# Minibinder design against an HK97 gp10 family phage protein

The target is an HK97 gp10 family phage protein from Streptomyces, or possibly one domain of it.

Target sequence: MADGCKFVLRATYTDVGGEMVATVGLVVANTPAAAEAIESRIERIQSDAVGSDRAPTVRPFAVPGTQAAAWSEKMGIGGAATQVYLPDSPYTVTITTGPTDSARPVGQLPEPWAFIGFEERAPYRNTAKALAAIYADDLRRTVLGK

Starting binder sequence: LDFSPEEIEEIREYFRKRGIRVYIYFSAADRSRNSEETREAKRILEELFIPGLGTKEEDIENV

Here is the predicted structure of the unmutated complex.
């Protein structure tokens, strides 16, 4: 991570049906301003990734013995990553999603998440955004008291 | 993220209906930083479940 980052903890999640795997990174920065700057830097990198492998916002972490055993950057994760800074905190949450071990797509999200415009028929990006929203909502309410 | 509380609940129900559960597995990225702040961050991640996506306690494993 860039300067101003103290450490990153990662956790990997799977669904029961084996459709999706996600790695979540909790970035802990020196200050709230540093956490916001880290989010902004990630956003610039993602916006500049044209015609190349788009970088995950958090490096996938495989979990042996689970449906996430083969989870890796090579499983078509371009565009399937997001990040969110939590205002007034030293935290930025990063999420990268993808398939478990095959090209099994995650089911389509409800409207308005089902818009298309581009390769958002690739449900992993919509799933990453949705999980980030839920994560941010939960974190704000239960941990930060807001 | 610009989701209303109503949209958040719709998203949770969408995942719940599909039988999606979240299994939490930690990777210890830096054991030399076993400070109180590191323990707090780990506790935060352990407490961040996506309610309604599935059973969490039965499917939680630490790696």
């Amino acid at each position: 991570m860039a300067d101003g980052c103290k450490f990153v903890l990662r956790a990997t999640y799977t669904d029961v049906g084996g459709e999706m795997v996600a790695t979540v990174g909790l970035v802990v920065a020196n200050t709230p301003a540093a956490a916001e700057a880290i989010e902004s830097r990630i956003e610039r990198i993602q916006s500049d990734a044209v015609g190349s492998d788009r970088a995950p916002t958090v490096r996938p972490f495989a979990v042996p013995g689970t449906q996430a055993a083969a989870w890796s950057e090579k499983m078509g994760i371009g565009g399937a990553a997001t990040q969110v800074y939590l205002p007034d905190s030293p935290y930025t949450v990063t999420i990268t999603t993808g398939p478990t071990d095959s090209a099994r797509p995650v089911g389509q999200l409800p409207e308005p998440w089902a818009f298309i415009g581009f390769e958002e028929r690739a449900p992993y990006r919509n799933t990453a955004k949705a999980l980030a929203a839920i994560y941010a909502d939960d974190l704000r309410r239960t941990v930060l008291g807001k | 993220l610009d989701f209303s509380p109503e949209e958040i609940e719709e998203i949770r129900e969408y995942f719940r209906k599909r039988g999606i559960r979240v299994y939490i597995y930690f990777s210890a990225a830096d054991r030399s930083r076993n400070s109180e702040e590191t323990r707090e961050a780990k506790r935060i991640l352990e407490e961040l479940f996506i309610p309604g996506l599935g059973t969490k306690e039965e499917d939680i494993e630490n790696v």

All structures and binding effects described here are predicted by computation, not measured in the laboratory.

## 1. Arg18Asn/Glu37Phe

This variant ranks worse than the starting design, which remains the template. In the template, binder Arg18 in the first helix forms a salt bridge with target Glu19, and binder Glu37 in the third helix forms one with target Lys6. Both replacements are uncharged, so lost charge pairing is a plausible cause, but the variant has no reliable pose to confirm it.

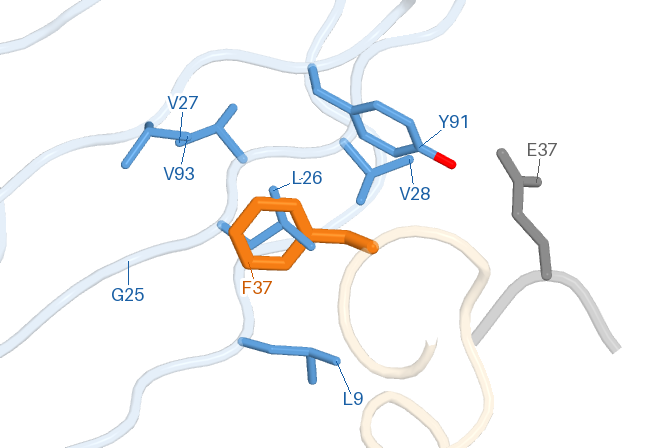
Glu37Phe near target Leu9, Leu26 and Tyr91, with the variant laid onto the earlier pose (old side chain gray, new orange, target residues blue). Dashes in these pictures mark polar contacts in a single prediction; the description keeps to bonds found in a majority of the models.

## 2. Tyr25Asn/Pro51Arg

The pair comes out far ahead in the prediction and becomes the template. On the binder's first strand, Tyr25 only grazes the target, whereas Asn25 makes a backbone hydrogen bond with target Arg10 and rests against Phe61. In the third helix, Pro51 has no consistent contact, while Arg51 reaches target Asp138. Better strand pairing could explain the gain, as could replacing a helix-disrupting proline.

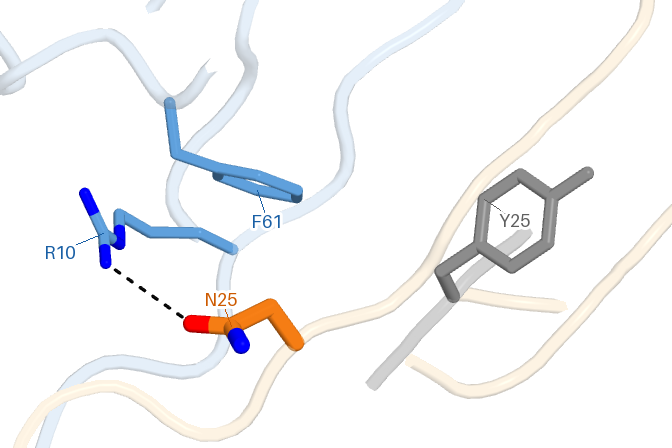
Tyr25Asn beside target Arg10 and Phe61, with the old binder laid onto the new pose.

## 3. Glu7Val/Phe49Tyr

These changes are predicted to be strongly deleterious. Binder Glu7, in the first helix, has no lasting target contact, but Phe49, in the third, sits against target Ala11, Tyr13 and Val24. An added hydroxyl may suit this largely nonpolar patch poorly, although the variant's placement is too uncertain to tell.

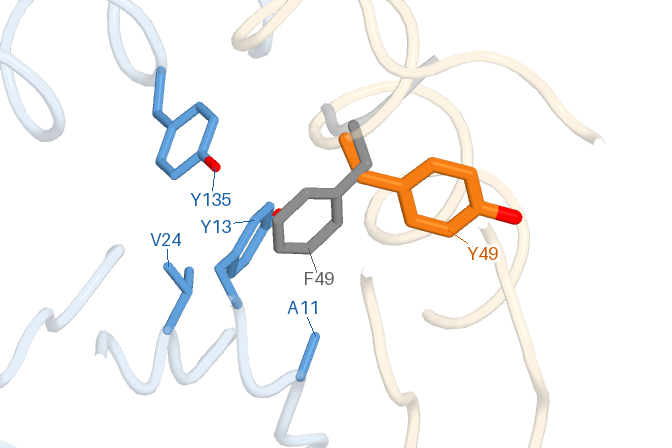
Phe49Tyr among target Ala11, Tyr13, Val24 and Tyr135.

## 4. Leu1Ala/Val22Ile

The variant falls behind the template in the prediction. The binder's first residue hardly meets the target in either form, and strand residue 22 lies against target Tyr13 as valine or isoleucine. Elsewhere, binder Phe3 replaces Tyr14 against target Trp113. These small shifts offer no clear explanation.

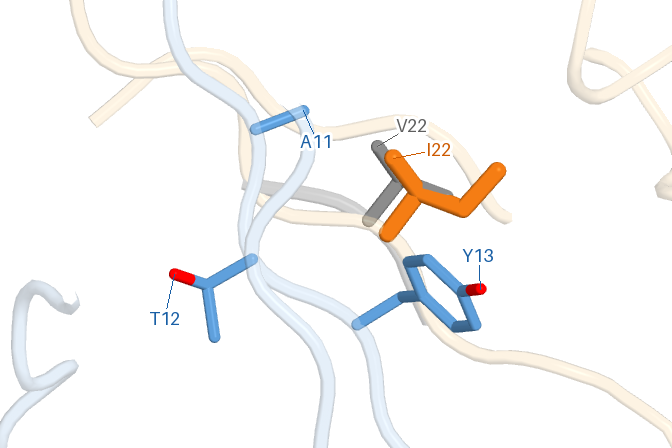
Val22Ile next to target Ala11, Thr12 and Tyr13.

## 5. Glu37Pro/Phe49His

This combination ranks far worse. Proline removes the charge that pairs binder Glu37 with target Lys6 and may distort the helix. Histidine puts a smaller, polar ring where binder Phe49 meets target Ala11, Tyr13 and Val24. Either could be costly, and no dependable pose emerges.

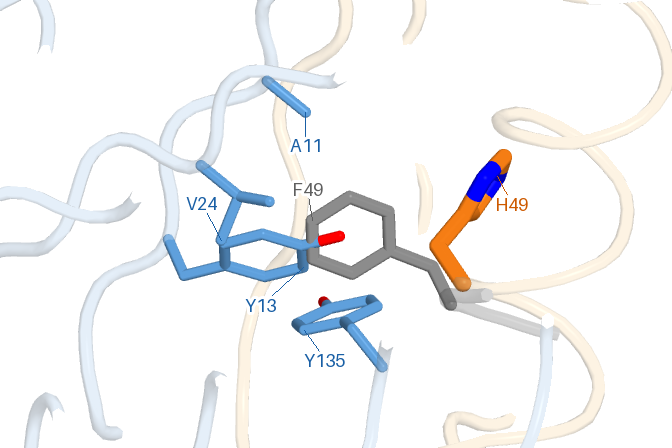
Phe49His with target Ala11, Tyr13, Val24 and Tyr135.

## 6. Arg18Lys/Ile20Ala

The variant is predicted to bind more tightly, and both changes enter the template. Binder Lys18 preserves the salt bridge to target Glu19. In the following loop, Ala20 keeps isoleucine's contact with target Tyr13 but gives up Thr14 and Asp15, while binder Phe15 newly reaches Tyr13. The smaller residue may let its neighbors settle, but the contacts do not clearly account for the gain.

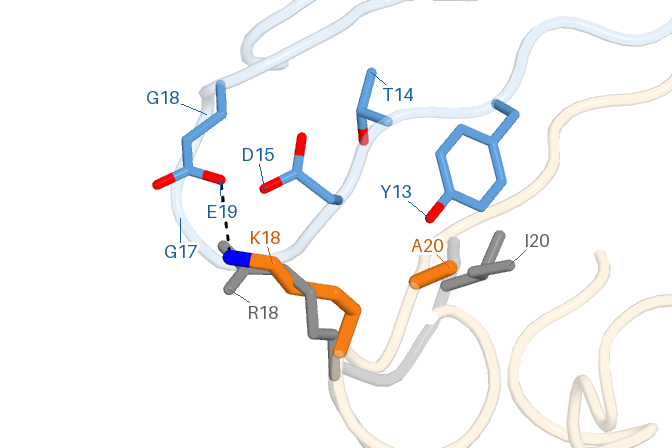
Ile20Ala and Arg18Lys near target Tyr13, Thr14, Asp15 and Glu19.

## 7. Val22Asn/Ile44Phe

Predicted binding is much weaker. Binder position 22 only skims the target before and after, though asparagine generally suits a strand less than valine. In the third helix, Phe44 keeps isoleucine's contact with target Tyr91 but trades Leu26 for Leu139 and Thr142. Binder Ala41 and Leu48 also lose contacts, suggesting that the ring displaces the helix.

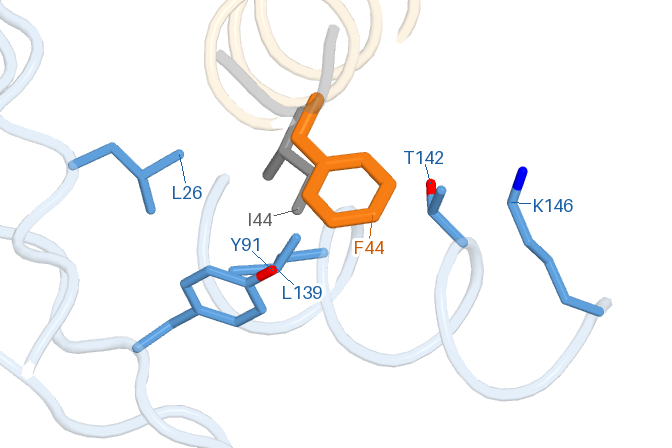
Ile44Phe among target Leu26, Tyr91, Leu139 and Thr142.

## 8. Phe15Trp/Leu48Ala

The prediction puts this variant far behind. In the binder's first helix, Trp15 exchanges phenylalanine's contacts with target Tyr13 and Trp113 for Asp15 and Thr127. In the third, shortening Leu48 to alanine gives up target Val93 and Tyr135, keeping only Leu139. One hydrophobic site may be overfilled and the other underfilled.

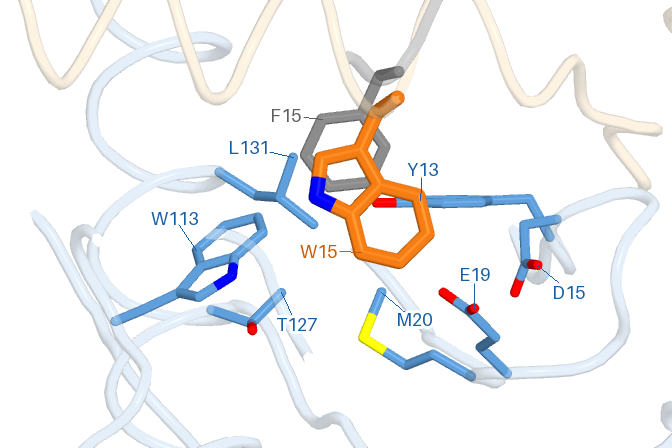
Phe15Trp near target Tyr13, Asp15, Trp113, Thr127 and Leu131.

## 9. Asn25Val/Phe49Trp

This variant ranks worse. Binder Val25 retains the backbone bond to target Arg10 and the contact with Phe61. Binder Trp49 keeps phenylalanine's partners and adds target Tyr135, while neighboring Leu48 loses target Val93. The larger ring may crowd the site despite touching more of it.

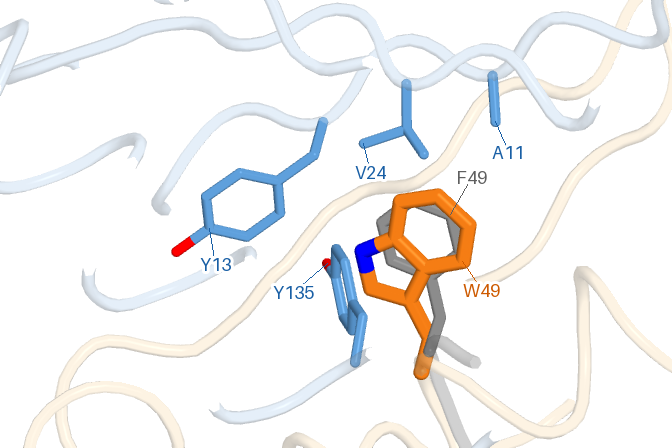
Phe49Trp against target Ala11, Tyr13, Val24 and Tyr135.

## 10. Lys42Arg/Leu53Ala

A strongly deleterious effect is predicted. Both changes lie in the binder's third helix. Arg42 gains a contact with target Leu9, which lysine only brushes, but Ala53 loses leucine's hold on target Tyr13 and Leu131. That lost hydrophobic packing is the likelier cause.

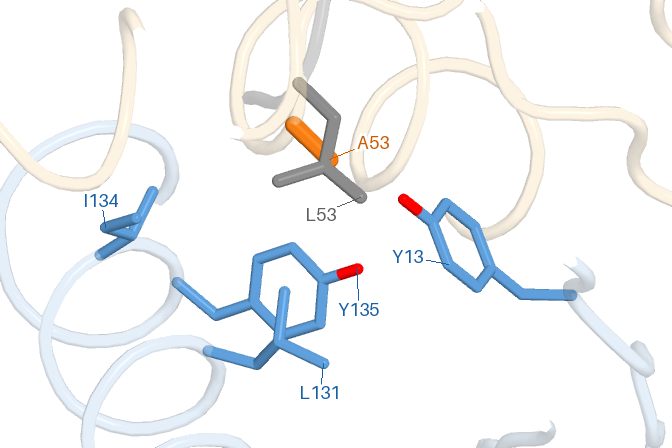
Leu53Ala near target Tyr13, Leu131 and Tyr135.

## 11. Asn25Ala/Leu45Trp

The variant is predicted to bind far more weakly. Binder Ala25 preserves asparagine's interactions. Leu45, in the binder's third helix, fits against target Leu9, Ala11 and Leu26, and tryptophan spreads further, onto Arg10, Val24 and Gly25. Binder Ala41 and Phe15 lose contacts, so the extra bulk probably disturbs the surrounding fit.

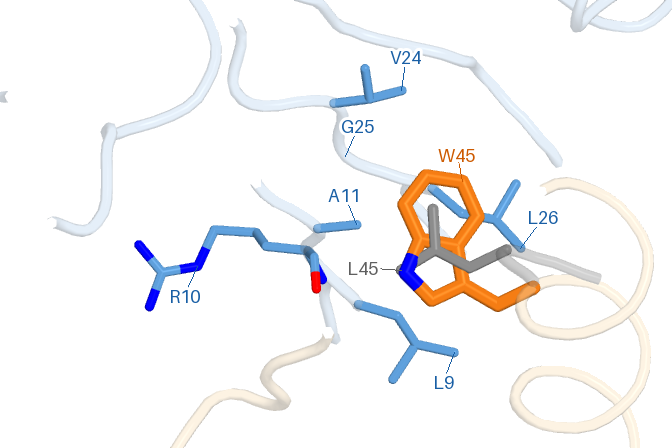
Leu45Trp over target Leu9, Ala11, Val24 and Leu26.

## 12. Asn25Phe/Phe49Leu

These changes come out behind in the prediction. Binder Phe25 still pairs with target Arg10 and touches Phe61. Binder Leu49, however, keeps only target Ala11, losing Tyr13 and Val24, which suggests that leucine cannot span the patch the ring covers.

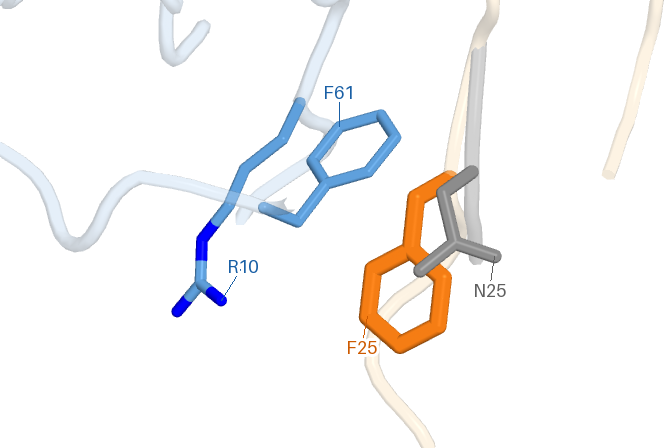
Asn25Phe beside target Arg10 and Phe61.

## 13. Tyr23His/Arg51Pro

The pair ranks far worse. In the template, binder strand residue Tyr23 bonds through its backbone to target Thr12 and lies against Val63 and Thr66, while Arg51 makes only glancing contact. Histidine offers less nonpolar surface and the restored proline may strain the helix, but without a trustworthy pose both reasons are tentative.

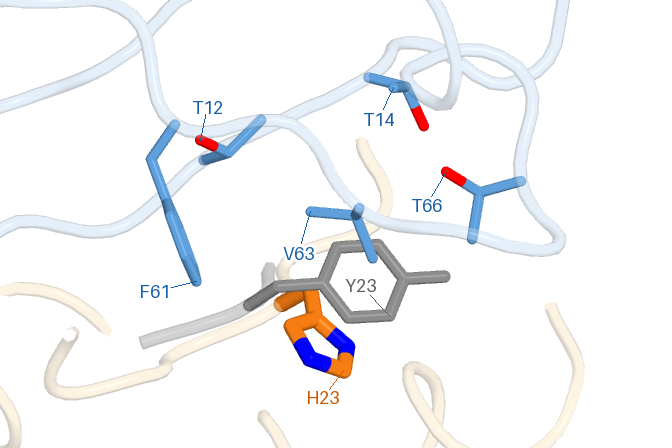
Tyr23His near target Thr12, Val63 and Thr66.

## 14. Arg21Tyr/Tyr23Pro

Weaker binding is predicted. Binder Tyr21 gains a hydrogen bond to target Thr66 but loses arginine's backbone bond to Thr14. Binder Pro23 touches target Phe61 and Val63 but, lacking an amide hydrogen, no longer pairs with Thr12. The new contacts apparently cannot make up for the interrupted strand pairing.

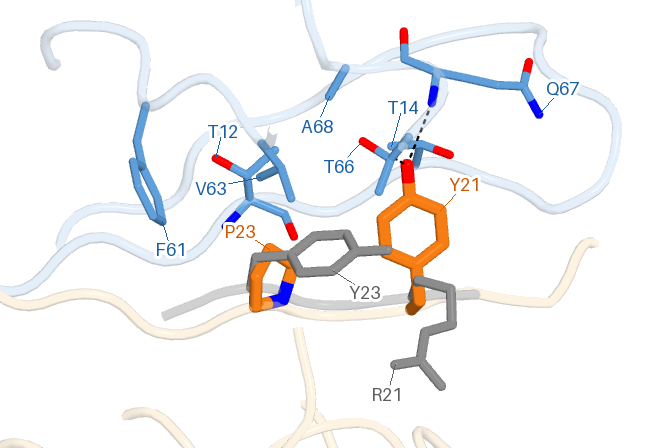
Tyr23Pro and Arg21Tyr near target Thr12, Thr14, Phe61, Val63 and Thr66.

## 15. Arg12Ala/Arg21Glu

This variant lands far behind in the prediction. In the binder's first helix, Ala12 touches target Ile134 and avoids arginine's like-charge approach to Arg141, but forfeits the salt bridge to Asp138. Binder Glu21 loses the backbone bond to target Thr14. Both changes also make the binder more negative, which may be unfavorable near the target's acidic residues.

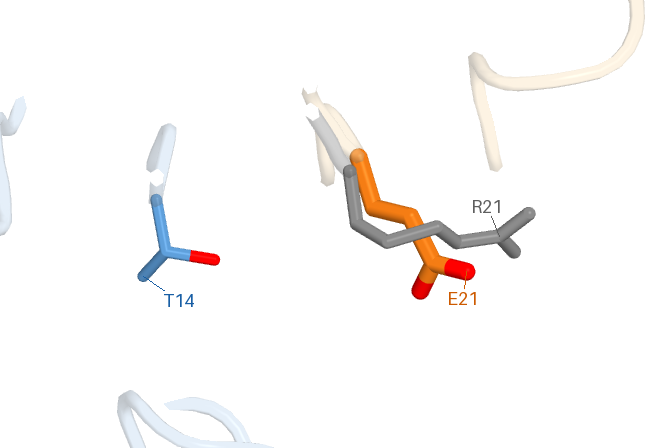
Arg21Glu beside target Thr14.

## 16. Tyr23Leu/Asn25Gln

The changes are predicted to be deleterious. Both binder residues keep their backbone bonds, to target Thr12 and Arg10 respectively, and Gln25 still meets Phe61. Leu23 retains target Val63 but not Thr66, so tyrosine's longer reach may matter.

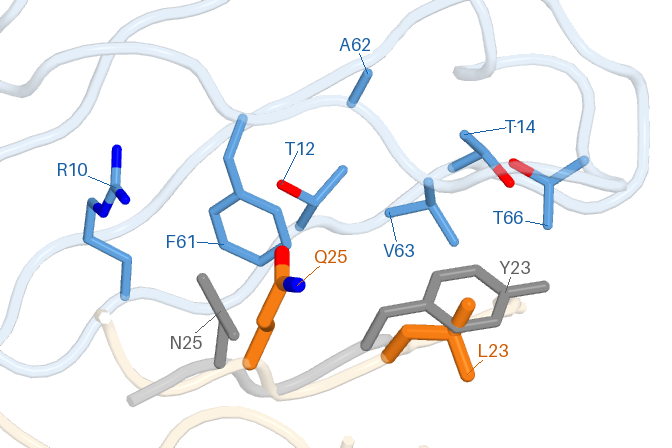
Tyr23Leu and Asn25Gln near target Arg10, Thr12, Phe61, Val63 and Thr66.

## 17. Glu40Phe/Phe49Ile

The variant ranks worse. In the binder's third helix, Phe40 rests on target Tyr91, which glutamate scarcely reaches. Binder Ile49 loses target Tyr13 and Val24 and only grazes Ala11. As with leucine here, the underfilled patch probably outweighs gains elsewhere.

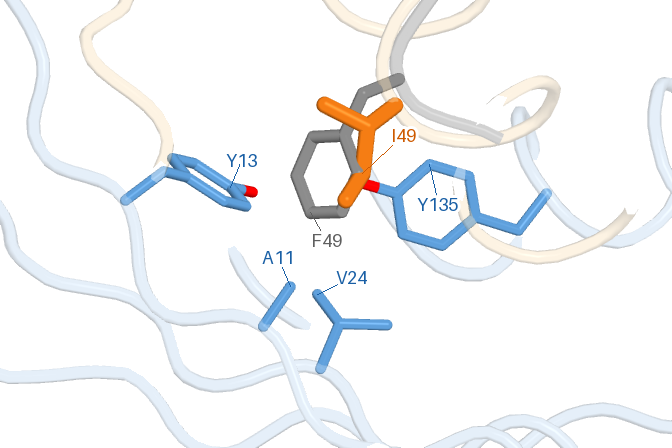
Phe49Ile with target Ala11, Tyr13, Val24 and Tyr135.

## 18. Ile11Leu/Glu40Lys

This pair comes out ahead in the prediction and becomes the template. In the binder's first helix, Leu11 keeps isoleucine's contacts with target Trp113 and Ala130 and adds Pro110 and Ile134. Binder Lys40, like glutamate, merely brushes target Tyr91. Leucine's fuller fit is the more visible explanation, though the charge reversal may contribute.

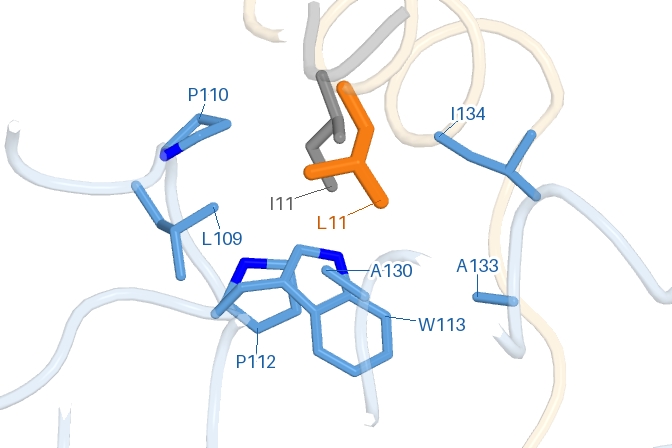
Ile11Leu among target Pro110, Trp113, Ala130 and Ile134.

## Final design

The best design carries Ile11Leu/Arg18Lys/Ile20Ala/Tyr25Asn/Glu40Lys/Pro51Arg. It ranks far better than the starting design, and its interface is predicted with confidence.

Final binder sequence: LDFSPEEIEELREYFRKKGARVYINFSAADRSRNSEETRKAKRILEELFIRGLGTKEEDIENV

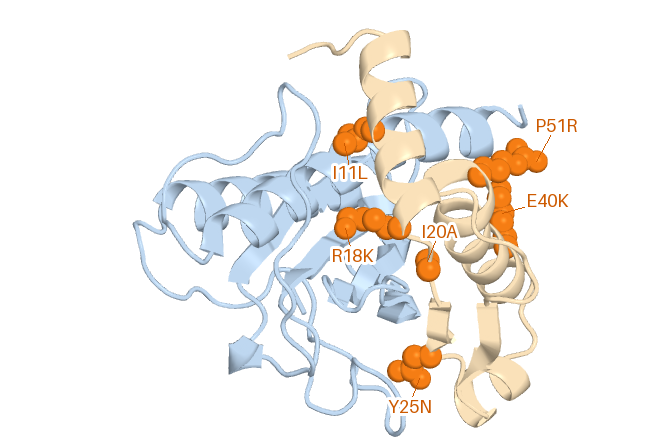
The final complex, with the target pale blue, the binder pale orange and side chains that differ from the start as orange spheres.

## What the target wants from a binder

The predictions favor hydrophobic side chains of closely matched size, though changes come in pairs, so individual preferences are inferred. In the binder's first helix, these are Leu11, against target Pro110, Trp113, Ala130 and Ile134, and Phe15, against Thr127 and Leu131. In the third helix, Ile44, Leu45, Leu48 and Leu53 cover the surface formed by target Leu9, Tyr13, Leu26, Val93, Leu131 and Tyr135. Binder position 49 appears to need phenylalanine, since every variant with a larger, smaller or more polar residue there ranks worse.

The models also favor a binder strand whose positions 21, 23 and 25 pair through the backbone with target Thr14, Thr12 and Arg10. Arginine, tyrosine and asparagine occupy these positions in the best design, with a small alanine just before at 20. Around the hydrophobic core, the favored charges are positive at binder 12 and 18, facing target Asp137/Asp138 and Glu19, and negative at 37, facing Lys6.

The predictions argue against bulkier rings at binder positions 15, 44 and 45, alanine at 48 or 53, proline at 23, 37 or 51, and loss of the salt bridges. A side chain that touches more of the target is not necessarily favored, particularly when its neighbors lose their own contacts.